Interviewer: The target is a SnoaL-like domain-containing protein from Actinomycetes. Which part of it concerns us?

Designer: A site formed by helices, strands and adjoining loops, faced by a 118-residue nanobody. Every structure and outcome here is computed, with nothing measured in a lab.

Interviewer: The target sequence is: MTDLNDLAHRYAALWNEPDAETRRAAVAGLFAADAAHYTPTREFHGHAELEERVAGAYEQWVAPGTYVFRAGAGAEGHHHAVRLTWEMVRRDTGEVDSVGFDFLVLDEHGLIRSDHQFVGR

The starting nanobody is: EVQLLESGGGEVQPGGSLRLSCAASGFTISSSITHWYRQAPGKQREWVSWIFRSGSTYYAESVKGRFTISRDNAKNTLYLQMSSLRAEDTAVYYCARPVPGPMLGQVWGQGTLVTVKP

The two are predicted to dock like this:
């Protein structure tokens, strides 16, 4: 049984992880081996491509020290589908710079099989 | 204002080469991930390549081994060196970087047309 708050926390934590090996393990702990992650302009299939996606976001937004990602409120799920929200927050002010959400479909083991990511207003 | 301006497109024979340029203004090219995308007529825009701030490069499978992304920090310019061009590479090519505000938005250039002739 998947705890949605735990899933949301682990999901957000992945995107802040500076260590490549720890990040790789976190991807494997969250996503099915054949998982697909979709953004408006890209798709990433399997753990290796997901690792590339996460590394890119970390390097762009988190590594410079400006932002951190965190779980938003109100994760919901039913019928193996989960709606997560997240925030990109300025470290120096705590101001939320961007919000978004992911529509996830989980497999029978509670791993993410598909992940459609959207930027919210 | 962050702006990107592509150039270097044109007509080329199959097997030929072209180098595309993307002049950046309003930011230092090495301070952001930058991408190349392409859009063939009637198709969705397709990701081609990106270069990380660190200089690491990655490519779509369809262009791996034939295209090379690079940048020249002194000229504040991103490049795409294309070789072994095929008819399927015909498209408008765009450079892009993440919008400084919204995380998943892109700043796009105007595009440059590459046509691979039969």
């Amino acid at each position: 049984m998947t705890d949605l708050n735990d899933l949301a926390h682990r999901y957000a934590a992945l995107w802040n992880e500076p260590d490549a090996e720890t990040r790789r393990a976190a991807v494997a702990g969250l996503f099915a081996a054949d998982a697909a992650h979709y953004t408006p302009t890209r798709e990433f299939h399997g753990h290796a491509e997901l690792e590339e996606r996460v590394a890119g976001a970390y390097e762009q937004w988190v590594a410079p020290g400006t932002y951190v990602f965190r779980a938003g409120a109100g994760a919901e799920g039913h019928h193996h589908a989960v709606r997560l929200t997240w925030e990109m927050v300025r470290r120096d002010t705590g101001e939320v710079d961007s919000v978004g959400f992911d529509f996830l479909v989980l497999d029978e083991h509670g791993l993410i099989r598909s992940d459609h990511q959207f930027v919210g207003r | 204002e962050v702006q990107l301006l592509e150039s270097g497109g044109g007509e080329v024979q199959p097997g030929g080469s072209l180098r595309l340029s993307c002049a950046a203004s309003g930011f230092t090219i090495s301070s952001s991930i930058t991408h190349w995308y392409r859009q063939a007529p009637g198709k969705q825009r397709e990701w081609v390549s990106w270069i990380f701030r660190s200089g690491s490069t990655y490519y779509a499978e369809s262009v791996k081994g034939r295209f090379t992304i690079s940048r020249d920090n002194a000229k504040n310019t991103l490049y795409l060196q294309m070789s072994s061009l095929r008819a399927e590479d015909t498209a408008v090519y765009y450079c892009a970087r993440p919008v400084p505000g919204p995380m998943l938005g892109q700043v796009w250039g105007q595009g440059t047309l590459v046509t691979v002739k039969p």

Numbering runs sequentially along each chain, without an antibody scheme. What verdict would you give the binder replacements I33V and G101L together?

Designer: I33, in CDR1, rests on target G56 and Q60, with a backbone hydrogen bond to Q60. G101, in CDR3, grazes target M88 and S98. Very unfavourable; predicted binding falls far below that of the parent sequence, meaning the best design so far. No reliable pose emerges, and this pair alone cannot tell us which replacement is responsible.

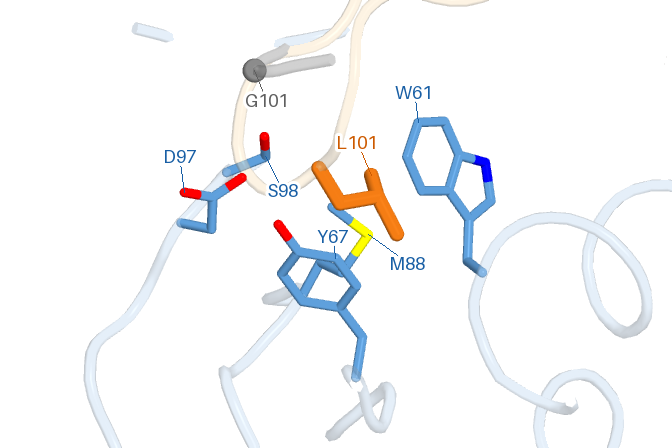
G101L is overlaid on the parent pose near target W61, Y67, M88 and S98, with the old residue gray, the new one orange and target residues blue. Throughout, dashed lines are the polar contacts of just the one model drawn; some don't hold up in repeat predictions, and the text doesn't count them.

Interviewer: Tell me plainly whether F52Y helps or harms.

Designer: Binder F52, in CDR2, lies against A55, G56 and E59 of a target helix. It harms predicted binding greatly, leaving the binder's placement uncertain. Tyrosine adds only a hydroxyl, so this patch may lack room or a partner for a polar group.

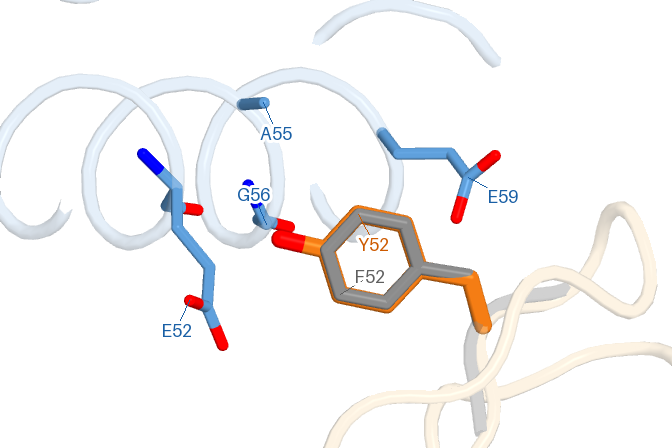
F52Y is overlaid on the parent pose beside target A55, G56 and E59.

Interviewer: How does binding shift, if at all, with F52Y plus G101N?

Designer: That changes both the ring on the target helix and the glycine near target M88 and S98. Predicted binding shifts sharply downward, with no dependable pose. F52Y does that alone, so we learn little about the asparagine.

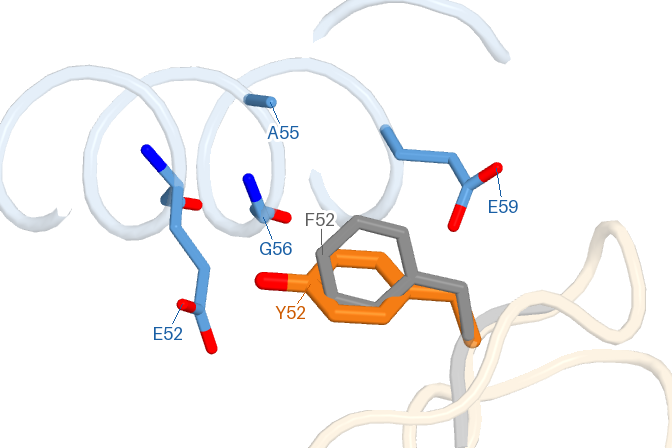
F52Y from the paired variant is overlaid on the parent pose near target A55, G56 and E59.

Interviewer: What is your verdict on F52Q?

Designer: It replaces the same ring over target A55, G56 and E59. Unfavourable; computed binding drops steeply, and the new contacts cannot be trusted. A flexible amide probably cannot cover the flat patch that a glycine leaves on a helix.

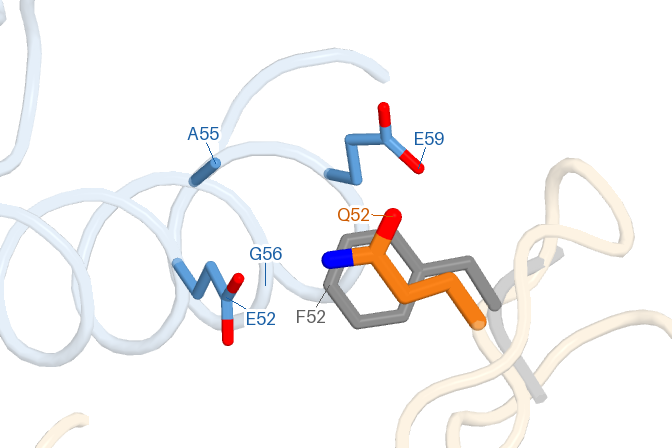
F52Q is shown with target E52, A55, G56 and E59.

Interviewer: Does Y58R help or harm?

Designer: Binder Y58, in CDR2, leans on target E52. It harms predicted binding. Arginine might seem a natural partner for glutamate, but there is no credible pose to support a salt bridge. The ring's packing may matter more than charge here.

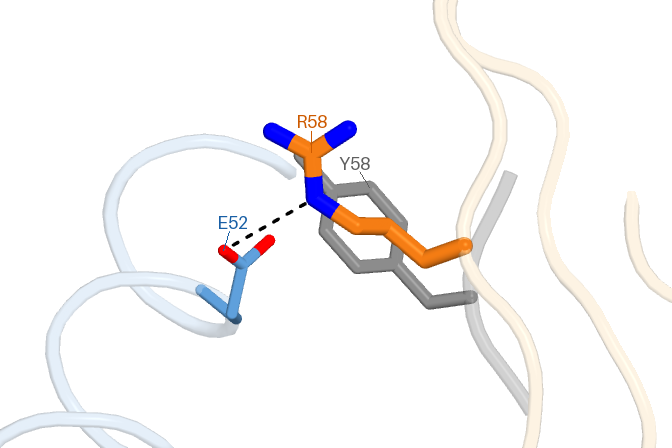
Y58R is shown beside target E52.

Interviewer: Could you tell me how binding shifts with W50T?

Designer: Binder W50, also in CDR2, presses against target E52 and hydrogen-bonds to it. Modelled binding shifts far downward, without a settled pose. Threonine is probably too short to supply either the indole's surface or its hydrogen bond.

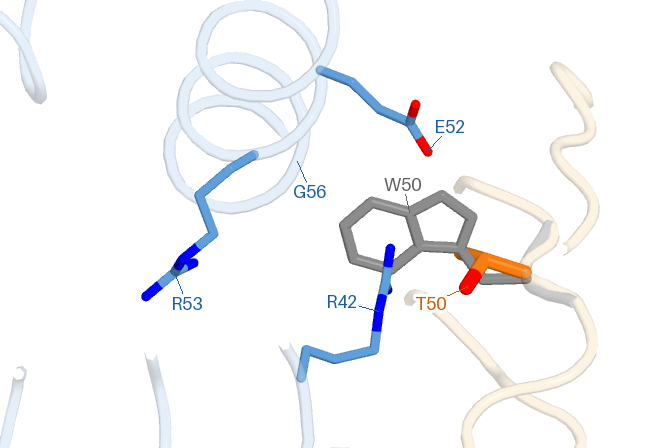
W50T is overlaid on the parent pose near target R42, E52, R53 and G56.

Interviewer: How would you judge G101L by itself?

Designer: The glycine only brushes target M88 and S98. Strongly unfavourable in the prediction, with no trustworthy pose. The loop may need glycine's small size or backbone freedom. This replacement could account for the earlier paired loss, so the effect of I33V remains unknown.

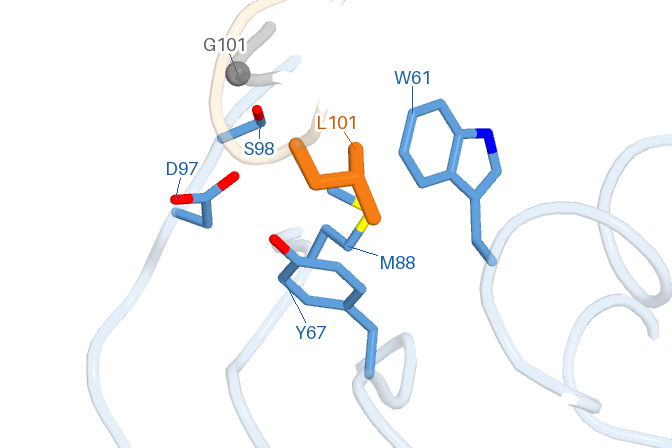
G101L is overlaid on the parent pose among target W61, Y67, M88, D97 and S98.

Interviewer: Plainly, do R53I and Y58R together help or harm?

Designer: Binder R53 hydrogen-bonds with target E59 through both backbone and side chain and touches target P64, while Y58 meets target E52. They harm predicted binding severely, and the pose is unresolved. Y58R alone costs less, which suggests that replacing R53 adds damage.

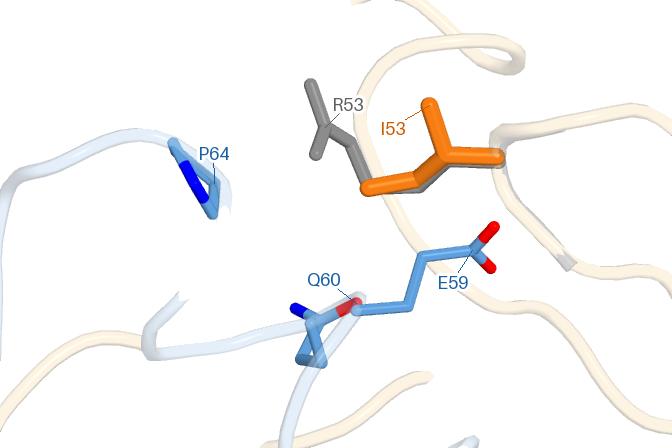
R53I is overlaid on the parent pose near target E59, Q60 and P64.

Interviewer: Does binding shift with S32M?

Designer: Binder S32, in CDR1, hydrogen-bonds to target Q60. Expected binding shifts downward. Methionine lacks the hydroxyl and may offer nothing in exchange, though without a reliable pose the cause is unclear.

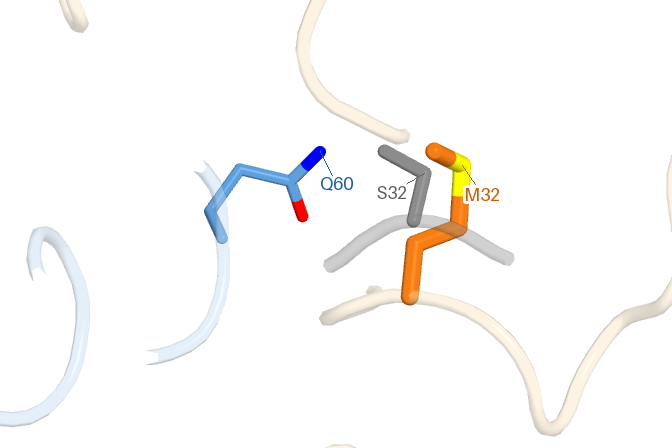
S32M is shown beside target Q60.

Interviewer: What verdict does I33H get?

Designer: The isoleucine sits against target G56 and Q60, its backbone bonded to Q60. Unfavourable; predicted binding goes a long way down, and the binder finds no convincing position. A polar ring may fit poorly where a branched hydrocarbon meets the helix.

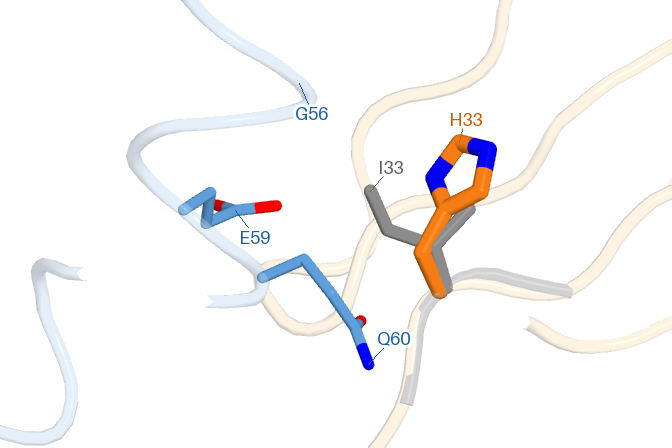
I33H is overlaid on the parent pose beside target G56, E59 and Q60.

Interviewer: Tell me whether S32Y helps or harms.

Designer: Again this replaces the serine bonded to target Q60. It helps predicted binding, and the variant becomes the parent sequence. Y32 itself hardly touches Q60, but binder S31 gains a backbone hydrogen bond to that residue, binder R53 packs against it, and binder P100 meets target W61. The ring may help the neighbouring loops settle in a way methionine does not.

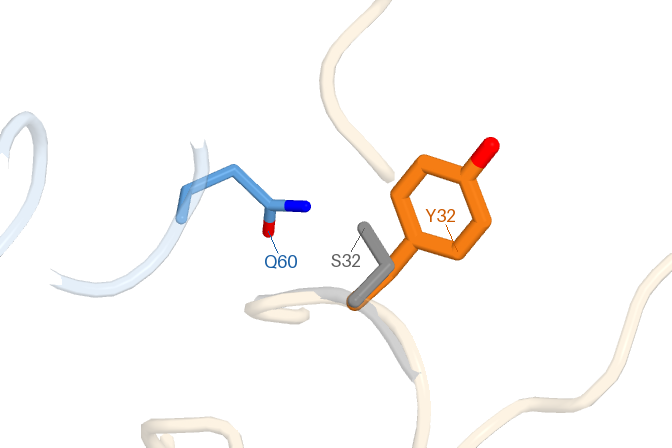
S32Y is shown beside target Q60.

Interviewer: On that parent sequence, how does F52N shift binding?

Designer: The phenylalanine still covers target A55, G56 and E59. Computed binding shifts steeply downward, with no dependable pose. Tyrosine, glutamine and asparagine all add polarity and all fare badly, which suggests this patch prefers a nonpolar ring.

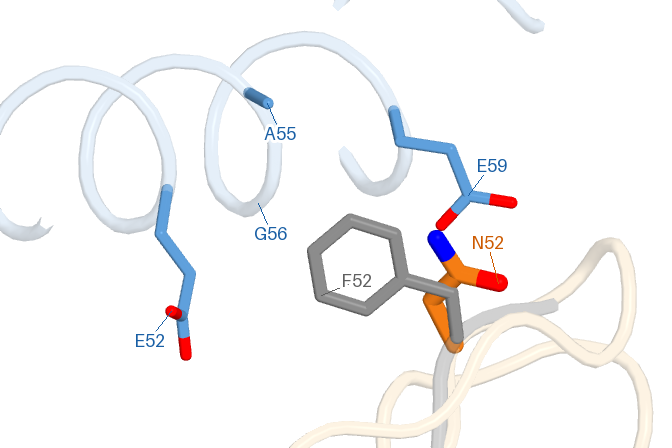
F52N is overlaid on the parent pose beside target A55, G56 and E59.

Interviewer: What verdict would you give P102H?

Designer: Binder P102, in CDR3, contacts target W86, and its backbone hydrogen-bonds to target R53. Very favourable; predicted binding rises greatly, so P102H joins S32Y in the parent sequence. H102 lies against target V119 instead, binder G101 gains a backbone hydrogen bond to target Y67, and binder P100 leaves target W61. Removing proline's constraint probably lets the loop reseat, though histidine's own packing may contribute.

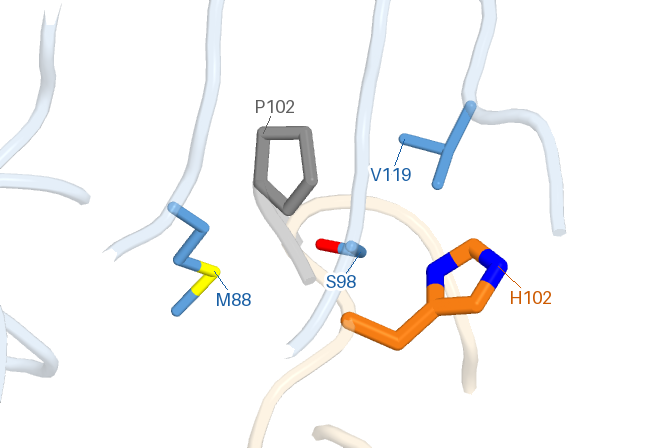
P102H is shown near target M88, S98 and V119, with the old binder overlaid on the new pose.

Interviewer: Does R53A in the binder help or harm?

Designer: That arginine hydrogen-bonds with target E59 and lies along E59 and Q60. The replacement harms modelled binding. Alanine keeps no steady contact, and the backbone bonds from binder S31 to target Q60 and binder G101 to target Y67 disappear, although binder W50 gains contact with target F44. The long side chain seems to steady the wider interface.

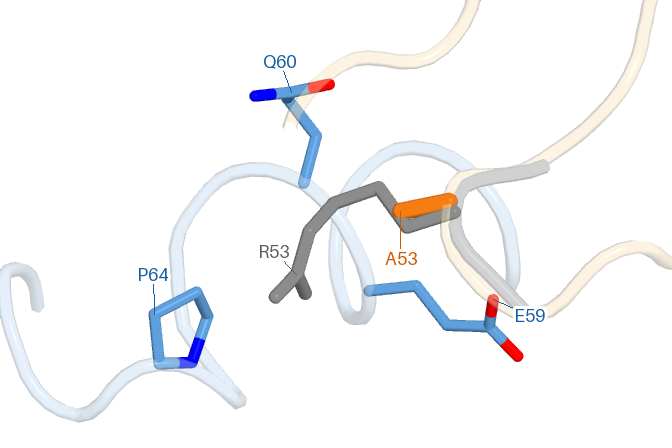
R53A is shown with target E59, Q60 and P64.

Interviewer: Which way, if either, does binding move with L104F?

Designer: Binder L104, in CDR3, nestles among target T39, P40, Q117, F118 and V119. It moves downward in the prediction. Phenylalanine touches the same residues, and binder M103 even gains contacts with target W61, S98 and V119. However, binder S31 loses its bond to target Q60, and binder Y37 and R53 lose packing on target R42 and E59, respectively. The larger ring may nudge the binder out of position.

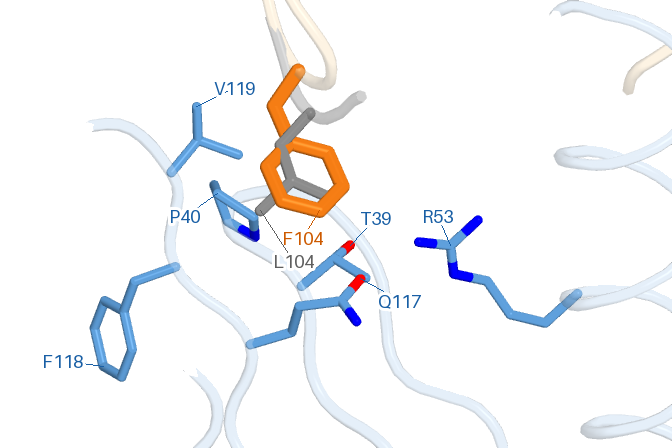
L104F is shown among target T39, P40, Q117, F118 and V119.

Interviewer: And your verdict on H35D with L104N?

Designer: Binder H35, in CDR1, just reaches target R42, and L104 occupies the patch I described. Favourable; predicted binding goes up, and both enter the parent sequence. D35 forms a salt bridge with target R42. N104 stays against target T39, P40 and V119 while hydrogen-bonding to target R53 and Q117. Binder W50 also picks up target F44, and binder M103 picks up target A57. Both replacements plausibly satisfy polar groups on the target, but neither can be credited separately.

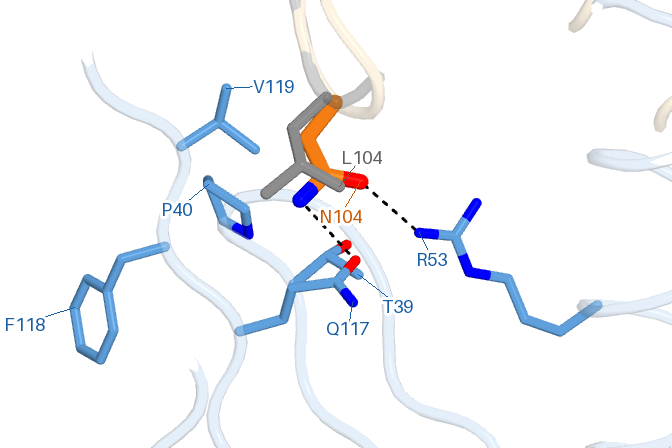
L104N is shown among target T39, P40, R53, Q117 and V119.

Interviewer: Is G101D a help or a harm?

Designer: The glycine's backbone now hydrogen-bonds to target Y67 and S98. A large harm to predicted binding. Aspartate loses both bonds and only skims target D97 and S98, while binder M103 comes away from target A57. As with leucine, a side chain may disrupt the loop, and repulsion from D97 could add to that.

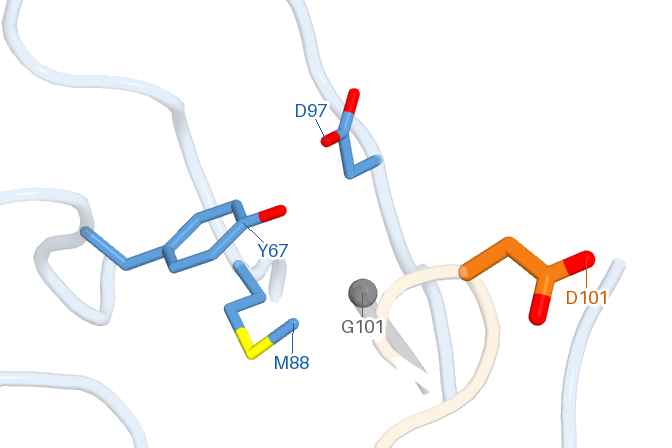
G101D is shown with target Y67, M88 and D97.

Interviewer: How does binding shift, if at all, with D35E?

Designer: Binder D35 holds the salt bridge to target R42. Predicted binding doesn't really shift, so the parent sequence keeps aspartate. Glutamate makes the same bridge, suggesting that charge matters more than exact length.

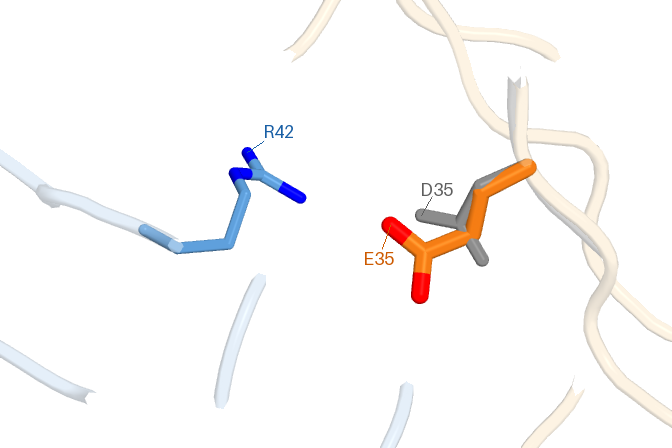
D35E is shown beside target R42.

Interviewer: Which variant ranks best overall?

Designer: The one carrying S32Y, H35D, P102H and L104N. It is predicted to bind far better than the start, with a confidently modelled interface.

Its sequence is: EVQLLESGGGEVQPGGSLRLSCAASGFTISSYITDWYRQAPGKQREWVSWIFRSGSTYYAESVKGRFTISRDNAKNTLYLQMSSLRAEDTAVYYCARPVPGHMNGQVWGQGTLVTVKP

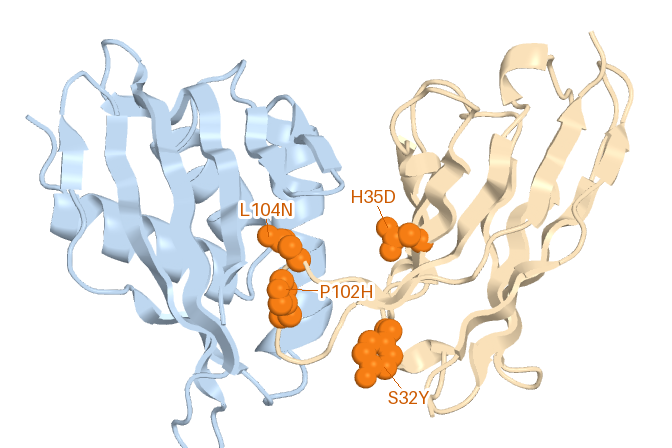
The whole final complex shows the target in pale blue and the binder in pale orange, with side chains that differ from the start as orange spheres.

Interviewer: So what does this target want from a binder?

Designer: The predictions favour close packing along the target helix from E52 to W61. On the binder, that means nonpolar I33 and F52 over target G56, aromatic W50 and Y58 against target E52, and R53 and S54 hydrogen-bonding to target E59. Tyrosine at binder position 32 appears to support this indirectly.

Beside target R42, the best models have an acidic residue of either length at binder position 35, with framework residues Y37, W47 and W108 covering target T41 and R42. In CDR3, they favour glycine at 101 for its backbone bonds and histidine over proline at 102, with M103 against target W15, A57, F69 and W86. A compact hydrogen-bonding side chain appears to suit position 104, though that evidence comes paired with H35D.

The predictions argue against polar replacements for binder F52, histidine at 33, methionine at 32, arginine at 58, shortening W50 or R53, leucine or aspartate at 101, and a bulky ring at 104.